The binder covers a mostly helical face of a winged helix-turn-helix DNA-binding protein from Tepidimonas. Leucines, a methionine and a tyrosine form a hydrophobic patch there, with arginines and a pair of glutamates around it.

Target: MRPARSTDPWTSHEAADRTAEFAPTQRNRILGMLRLYGPLTPEEISNLLGFEPYAIRKRLPELQKAGLAMPTGEVKPTRSGRHQRVWRAI

Starting antibody Fv: VH: QVQLVETGGGLVQPGGSLRLSCEASEITSDYLLMTWVRQAPGKGLEWVSLILENLPPTLSDSLKGRFTVSRDNSKNTMNLEMNSLRAGDTAVYYCARFLRGYSGGMAVWGQGTTVTVSS VL: AIQLTQSPSSLSASVGDRVTITCQATHDIYRHLNWYQQKPGKAPKLLIYDASKLHTGVPSRFSGSGFGTTFTFTISSLQPEDIATYFCHQIHNMRLIFGPGTKVEIK

Here is the predicted structure of the unmutated complex.
Amino acid sequence: MRPARSTDPWTSHEAADRTAEFAPTQRNRILGMLRLYGPLTPEEISNLLGFEPYAIRKRLPELQKAGLAMPTGEVKPTRSGRHQRVWRAI
Amino acid sequence: QVQLVETGGGLVQPGGSLRLSCEASEITSDYLLMTWVRQAPGKGLEWVSLILENLPPTLSDSLKGRFTVSRDNSKNTMNLEMNSLRAGDTAVYYCARFLRGYSGGMAVWGQGTTVTVSS
Amino acid sequence: AIQLTQSPSSLSASVGDRVTITCQATHDIYRHLNWYQQKPGKAPKLLIYDASKLHTGVPSRFSGSGFGTTFTFTISSLQPEDIATYFCHQIHNMRLIFGPGTKVEIK
């Protein structure tokens, strides 16, 4: 049985390299959409960029920590009926 | 009122090169949200390139390797360098500016500059 | 990749007629669609953004609606100065995507 990469994340070049390689590009593109479109939910951003929803949820707090984006305080329903915070560029 | 002016168009032989420039009449933060769009005679609009703030520029996939887009931070100018030109690059080249909160709408357009690639 | 289509490709109508143009996206784009007018020999002009919002100075006879994949652009009463090509547009993954345009003429 080959080693399960899911149980050995520190030796998984795919997971670690992809996160390090893509994160700065993903943050920049998310910020670009917020600047062009104004306030958006993570689902709307995922839709505009074609990024996985998981990636959008990871990048938005990083942008907030960098002082580049923030929640507006508004929430909107998603297509599934769950609510998401609306984000804006600073 | 912001105006955009394109320059650098002209007649060029196949395989030749041209450099187009787009200059904005005023400096504002929105000047960093700009695009090149072209229109071949009798055809629709085709996206060429995009500059958004401090992000790396993007180019249409079919034009990578032949075209390069840049901006001159000192002059509020967006440039398009076109190399290895072909007849299919014959078009009017427009620059346009996005306004924030217009959902990617291009609210300001230049008058266009014509590029003709012909023997 | 996202594509935009438009129907009809061209139309002729009389002054005063209601004109309707449809834009279709291959994927859900929410309300993120814009409409432009281009008169012969001139640069395009933004009319409608965010599917339904009129840009400043655009006459109220122009309107837009839609959400998701199907969008409608309407001129409630066609005027002679409305002879133009109309096209839809959106941005996806940092790319600008244009509909092919609809040419509007007067009978």

All structures here are predicted, and each binding verdict is computed from the modelled interface rather than measured. H: and L: mark the binder's heavy and light chains, each numbered sequentially, and target residues have no prefix. Every candidate is made from the best design so far, called the parent, and compared with it.

## Candidate 1

H:F98→W/L:Y30→Q is predicted to bind worse than the starting design. In CDR-L1, L:Y30 hydrogen-bonds to E43 and lies against E43, E44, N47 and R79, whereas glutamine keeps only the E44 contact. Either aromatic at H:98 reaches L36, so the lost tyrosine is the likelier cause.

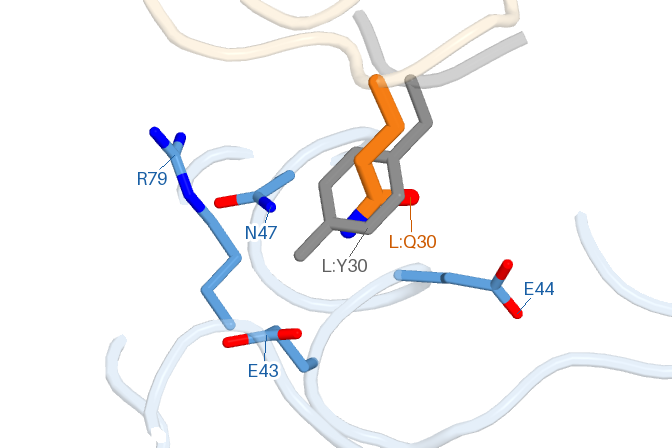
L:Y30→Q beside E43, E44, N47 and R79, with the old side chain gray, the new one orange and target residues blue. In every panel, a dashed line is a polar contact in that particular model; some don't hold up in repeat predictions, and the text doesn't count them.

## Candidate 2

With L:N93→I/L:M94→D in CDR-L3, predicted binding is worse. Isoleucine touches G32, M33 and L49, but the asparagine's hydrogen bonds to R29 and the L48 backbone disappear. Aspartate gives up the methionine's contact with R29 and finds no lasting partner. The added hydrophobic contact apparently cannot cover these losses.

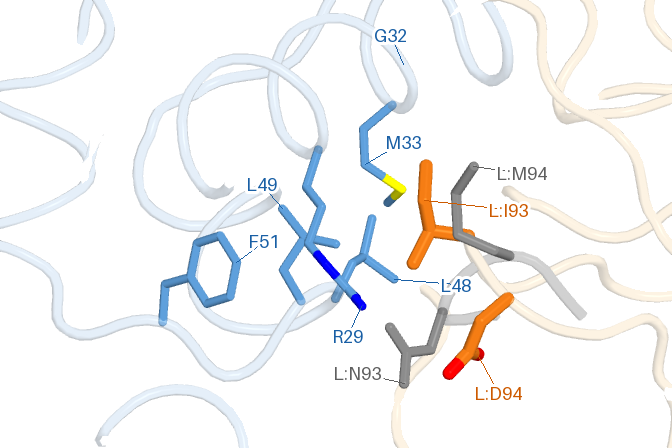
L:N93→I/L:M94→D with R29, G32, M33, L48, L49 and F51.

## Candidate 3

L:Y30→L/L:R31→D is predicted to bind far worse. Neither new residue holds on to the target, and the binder shifts. Besides removing the tyrosine's contacts, the pair breaks the salt bridge from L:R31 to E44, and aspartate is plausibly unwelcome near that acidic patch.

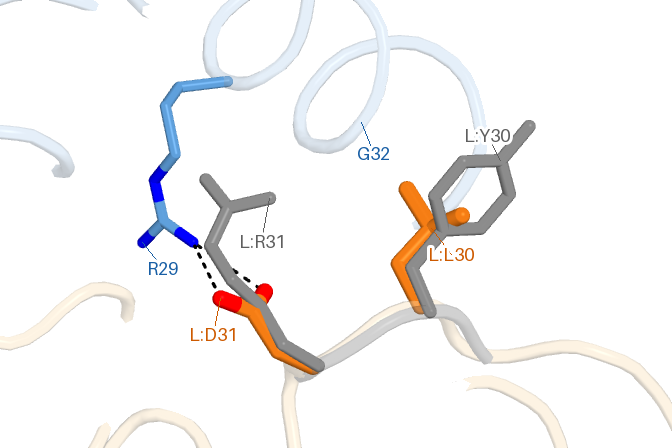
L:Y30→L/L:R31→D with R29 and G32, the old binder overlaid on the new pose.

## Candidate 4

L:H92→Q/L:M94→Y is predicted to bind better and becomes the parent. Where L:M94 touches only R29, tyrosine lies against R29, G32, M33, L36 and L49 and hydrogen-bonds to the backbone of R29 and M33. A large ring with a polar tip seems well suited to this hydrophobic site with accessible backbone.

L:Q92 exchanges the histidine's packing against L48 for hydrogen bonds to the N47 and L48 backbone, so either change may contribute. The gain comes despite a shift in pose and the loss of the salt bridge between H:E53 and R35.

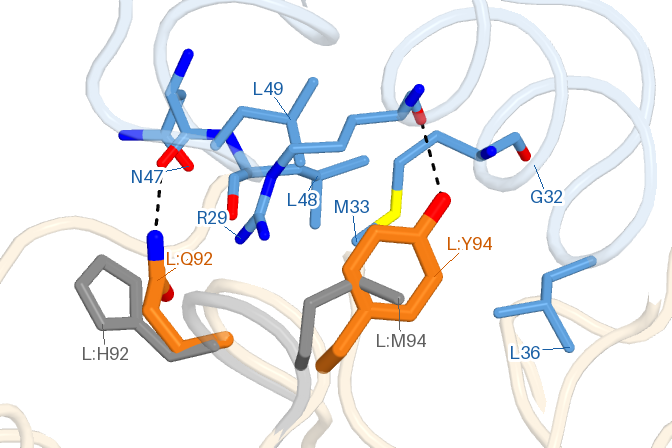
L:H92→Q/L:M94→Y with R29, G32, M33, L36, N47, L48 and L49, the old binder overlaid on the new pose.

## Candidate 5

Against this new parent, H:Y31→D/L:Y30→V is predicted to bind far worse. H:31, in CDR-H1, has no stable target contact in either form, which points toward the light-chain change. The short valine retains only N47 of the tyrosine's partners, and the pose moves.

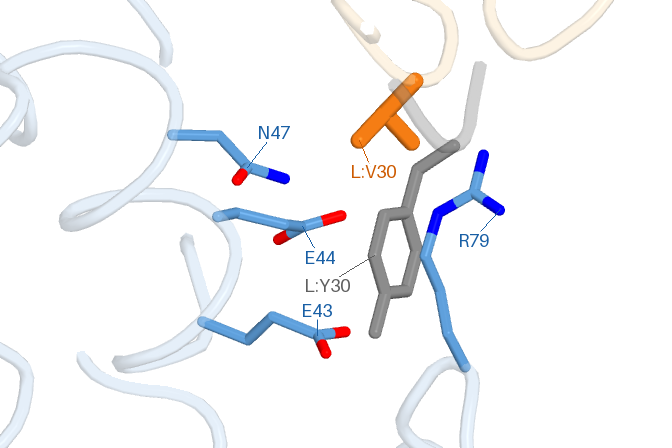
L:Y30→V beside E43, E44, N47 and R79.

## Candidate 6

For H:S103→I/L:H32→Y, the prediction is worse binding. In CDR-H3, H:S103 rests against Y37, while isoleucine merely grazes L36. Tyrosine at L:32 in CDR-L1 keeps Y37 and L48 but exchanges E44 for L40. Both changes add bulk near Y37, where room may be limited.

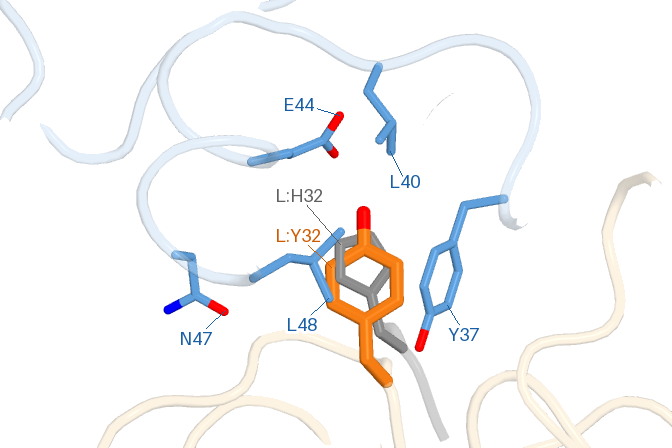
L:H32→Y among Y37, L40, E44, N47 and L48.

## Candidate 7

L:Y30→F/L:I91→T is predicted to bind far worse. The binder adopts a different pose, with phenylalanine making no consistent contact. L:91 in CDR-L3 goes from brushing Y37 and L48 to a backbone hydrogen bond with R29. Losing the tyrosine hydroxyl, and with it the E43 bond, may matter, but the threonine could also drive the rearrangement.

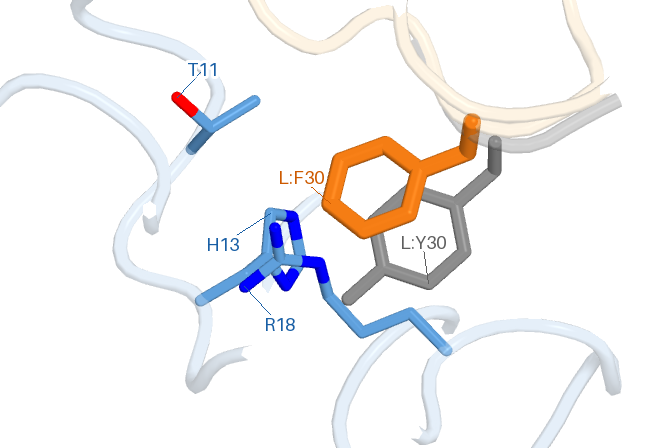
L:Y30→F with T11, H13 and R18, the old binder overlaid on the new pose.

## Candidate 8

Combining H:Y102→M/L:H32→K makes predicted binding worse. H:102 only skims L36 either way. Lysine keeps Y37 but loses the histidine's contacts with E44 and L48, and the binder shifts. A compact ring may fill this spot better than a flexible charged chain, even with a glutamate nearby.

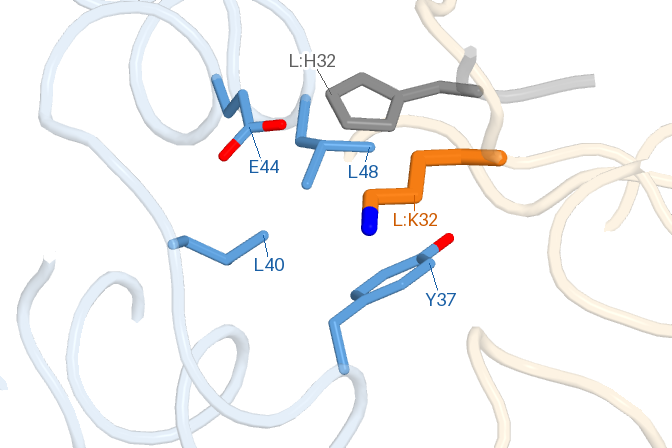
L:H32→K among Y37, L40, E44 and L48.

## Candidate 9

H:L52→F/H:S103→G is predicted to bind better, and both changes carry forward. In CDR-H2, phenylalanine settles against G32, which leucine hardly reaches. Glycine gives up the serine's Y37 contact and forms a backbone-to-backbone hydrogen bond with L36, perhaps because its flexibility lets the loop approach the helix end. The two contributions cannot be separated here.

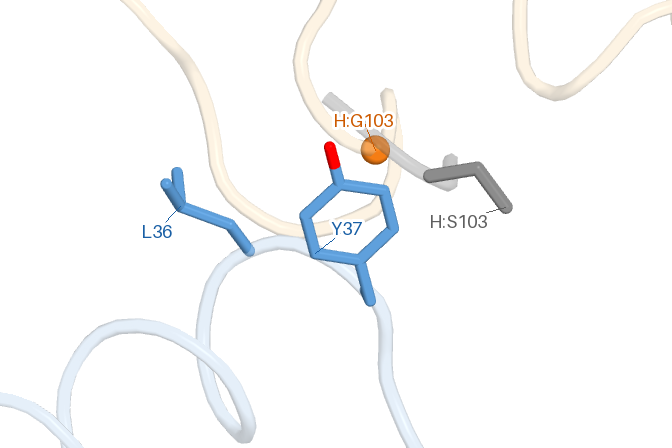
H:S103→G beside L36 and Y37.

## Candidate 10

L:H32→R/L:N93→S is predicted to bind worse. Arginine keeps Y37 and L48 and adds a hydrogen bond to N47. Serine preserves the backbone bond with L48 and bonds to the L49 backbone, but loses the R29 bond and the packing against L49. Elsewhere, the bonds from H:G103 to L36 and L:Y94 to M33 vanish, so the new hydrogen bonds seem to come at the expense of more useful ones.

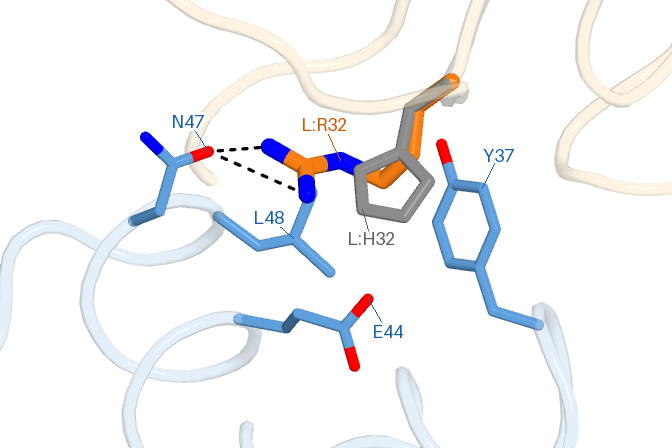
L:H32→R with Y37, E44, N47 and L48, the old binder overlaid on the new pose.

## Candidate 11

With H:Y102→R/L:D28→W, the design is predicted to bind better and takes over as parent. H:R102 turns a glancing contact with L36 into a hydrogen bond between backbones, with no salt bridge from its side chain. In CDR-L1, tryptophan keeps the backbone bond to N47 and replaces the salt bridge to R79 with packing. Aromatic rings often pair well with arginine, though either change could explain the gain.

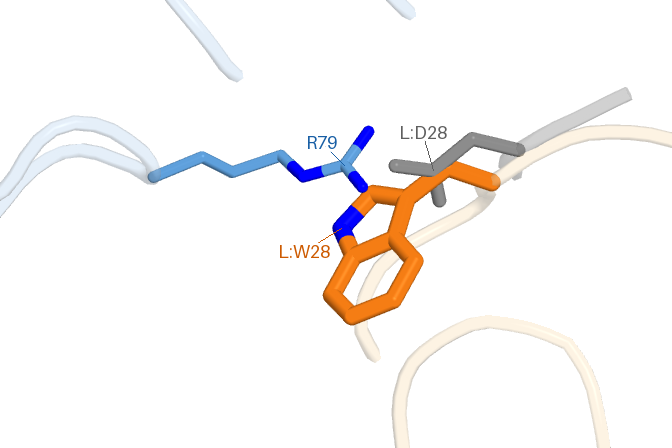
L:D28→W beside R79.

## Candidate 12

H:R100→Q/H:G101→V is predicted to bind about the same, so the parent stays. Glutamine removes a positive charge close to R35 but also most of the packing there, effects that may cancel. Valine retains the glycine's backbone bonds with R35 and L36 and adds contact with G38, without evident net benefit.

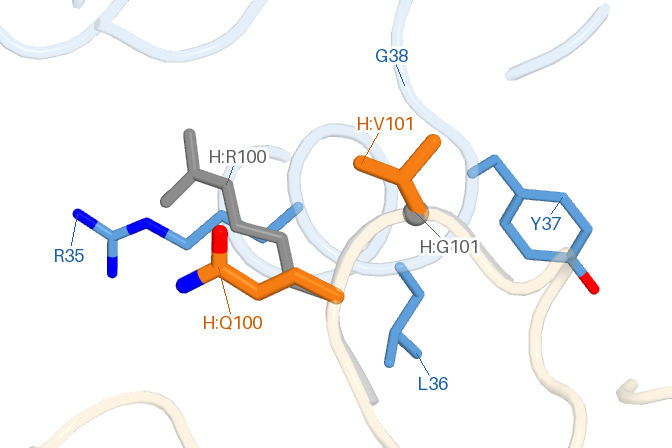
H:R100→Q/H:G101→V with R35, L36, Y37 and G38, the old binder overlaid on the new pose.

## Candidate 13

H:F52→M/H:R100→K leaves predicted binding essentially unchanged and is not kept. Methionine loses the G32 contact, lysine only brushes R35 and L36, and L:R31 gains a hydrogen bond to the P39 backbone. Unless that bond compensates, neither replaced side chain seems to contribute much.

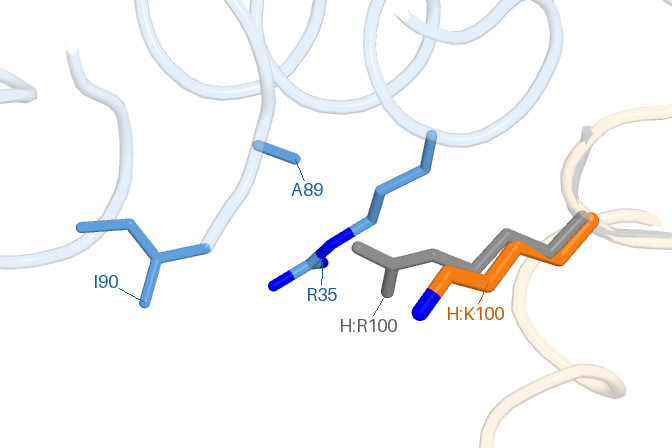
H:R100→K with R35, A89 and I90.

## Candidate 14

H:F52→M/L:W28→D is predicted to bind about as well as the parent, which is retained. Methionine lightly touches N28 and G32, while aspartate restores the R79 salt bridge. R79 appears to accept either kind of partner. This hints, without proving it, that the earlier gains owe more to H:G103 and H:R102 than to the accompanying aromatics.

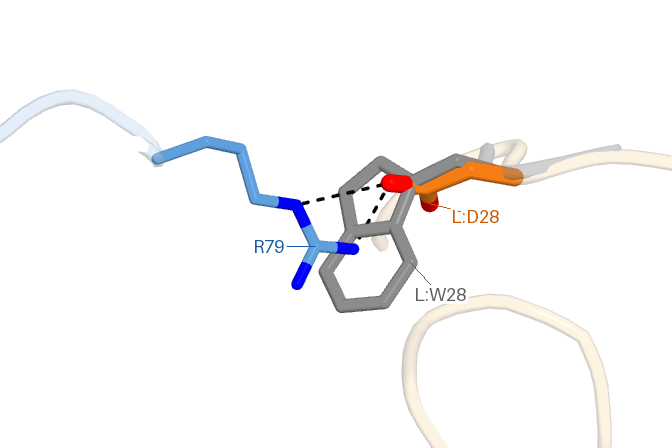
L:W28→D beside R79.

## Candidate 15

H:G103→L/H:G104→F is predicted to bind worse. Leucine meets Y37, and phenylalanine covers M33, L36 and Y37. However, the backbone bonds from H:103 to L36 and H:G101 to R35 are lost, as is the contact of H:R100 with R35. The bulk probably props the loop away from the helix end.

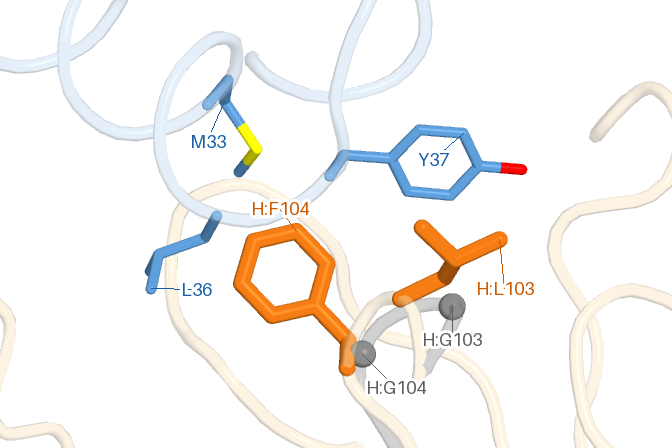
H:G103→L/H:G104→F with M33, L36 and Y37, the old binder overlaid on the new pose.

## The final design and what the target wants

Candidate 11 is the best overall and is predicted to bind far better than the start, with a confidently modelled interface. It carries H:L52→F/H:Y102→R/H:S103→G and L:D28→W/L:H92→Q/L:M94→Y.

Final sequence: VH: QVQLVETGGGLVQPGGSLRLSCEASEITSDYLLMTWVRQAPGKGLEWVSLIFENLPPTLSDSLKGRFTVSRDNSKNTMNLEMNSLRAGDTAVYYCARFLRGRGGGMAVWGQGTTVTVSS VL: AIQLTQSPSSLSASVGDRVTITCQATHWIYRHLNWYQQKPGKAPKLLIYDASKLHTGVPSRFSGSGFGTTFTFTISSLQPEDIATYFCHQIQNYRLIFGPGTKVEIK

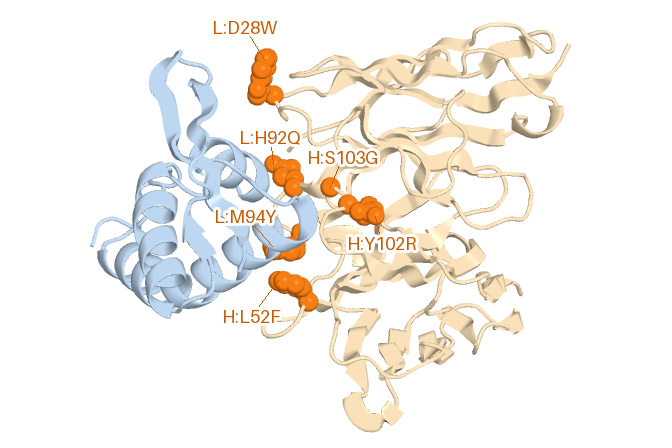
The final complex, with the target pale blue, the binder pale orange and side chains that differ from the start as orange spheres.

Because the changes all come in pairs, preferences at single positions are inferences. On the light chain, the predictions favor tyrosine at L:30 across E43, E44, N47 and R79, supported by a positive L:R31 facing E44 and a compact L:H32 against Y37 and L48. They also favor asparagine at L:93 to bond with R29 and L48, and tyrosine at L:94 against R29, M33 and L49.

On the heavy chain, they favor a CDR-H3 whose backbone at H:101 to H:103 bonds to R35 and L36, with glycines at H:103 and H:104. H:52, H:100 and L:28 look more tolerant. The things to avoid are replacing L:Y30, even with phenylalanine, putting an acid near E44, enlarging L:H32, and adding hydrophobic bulk at the cost of backbone hydrogen bonds.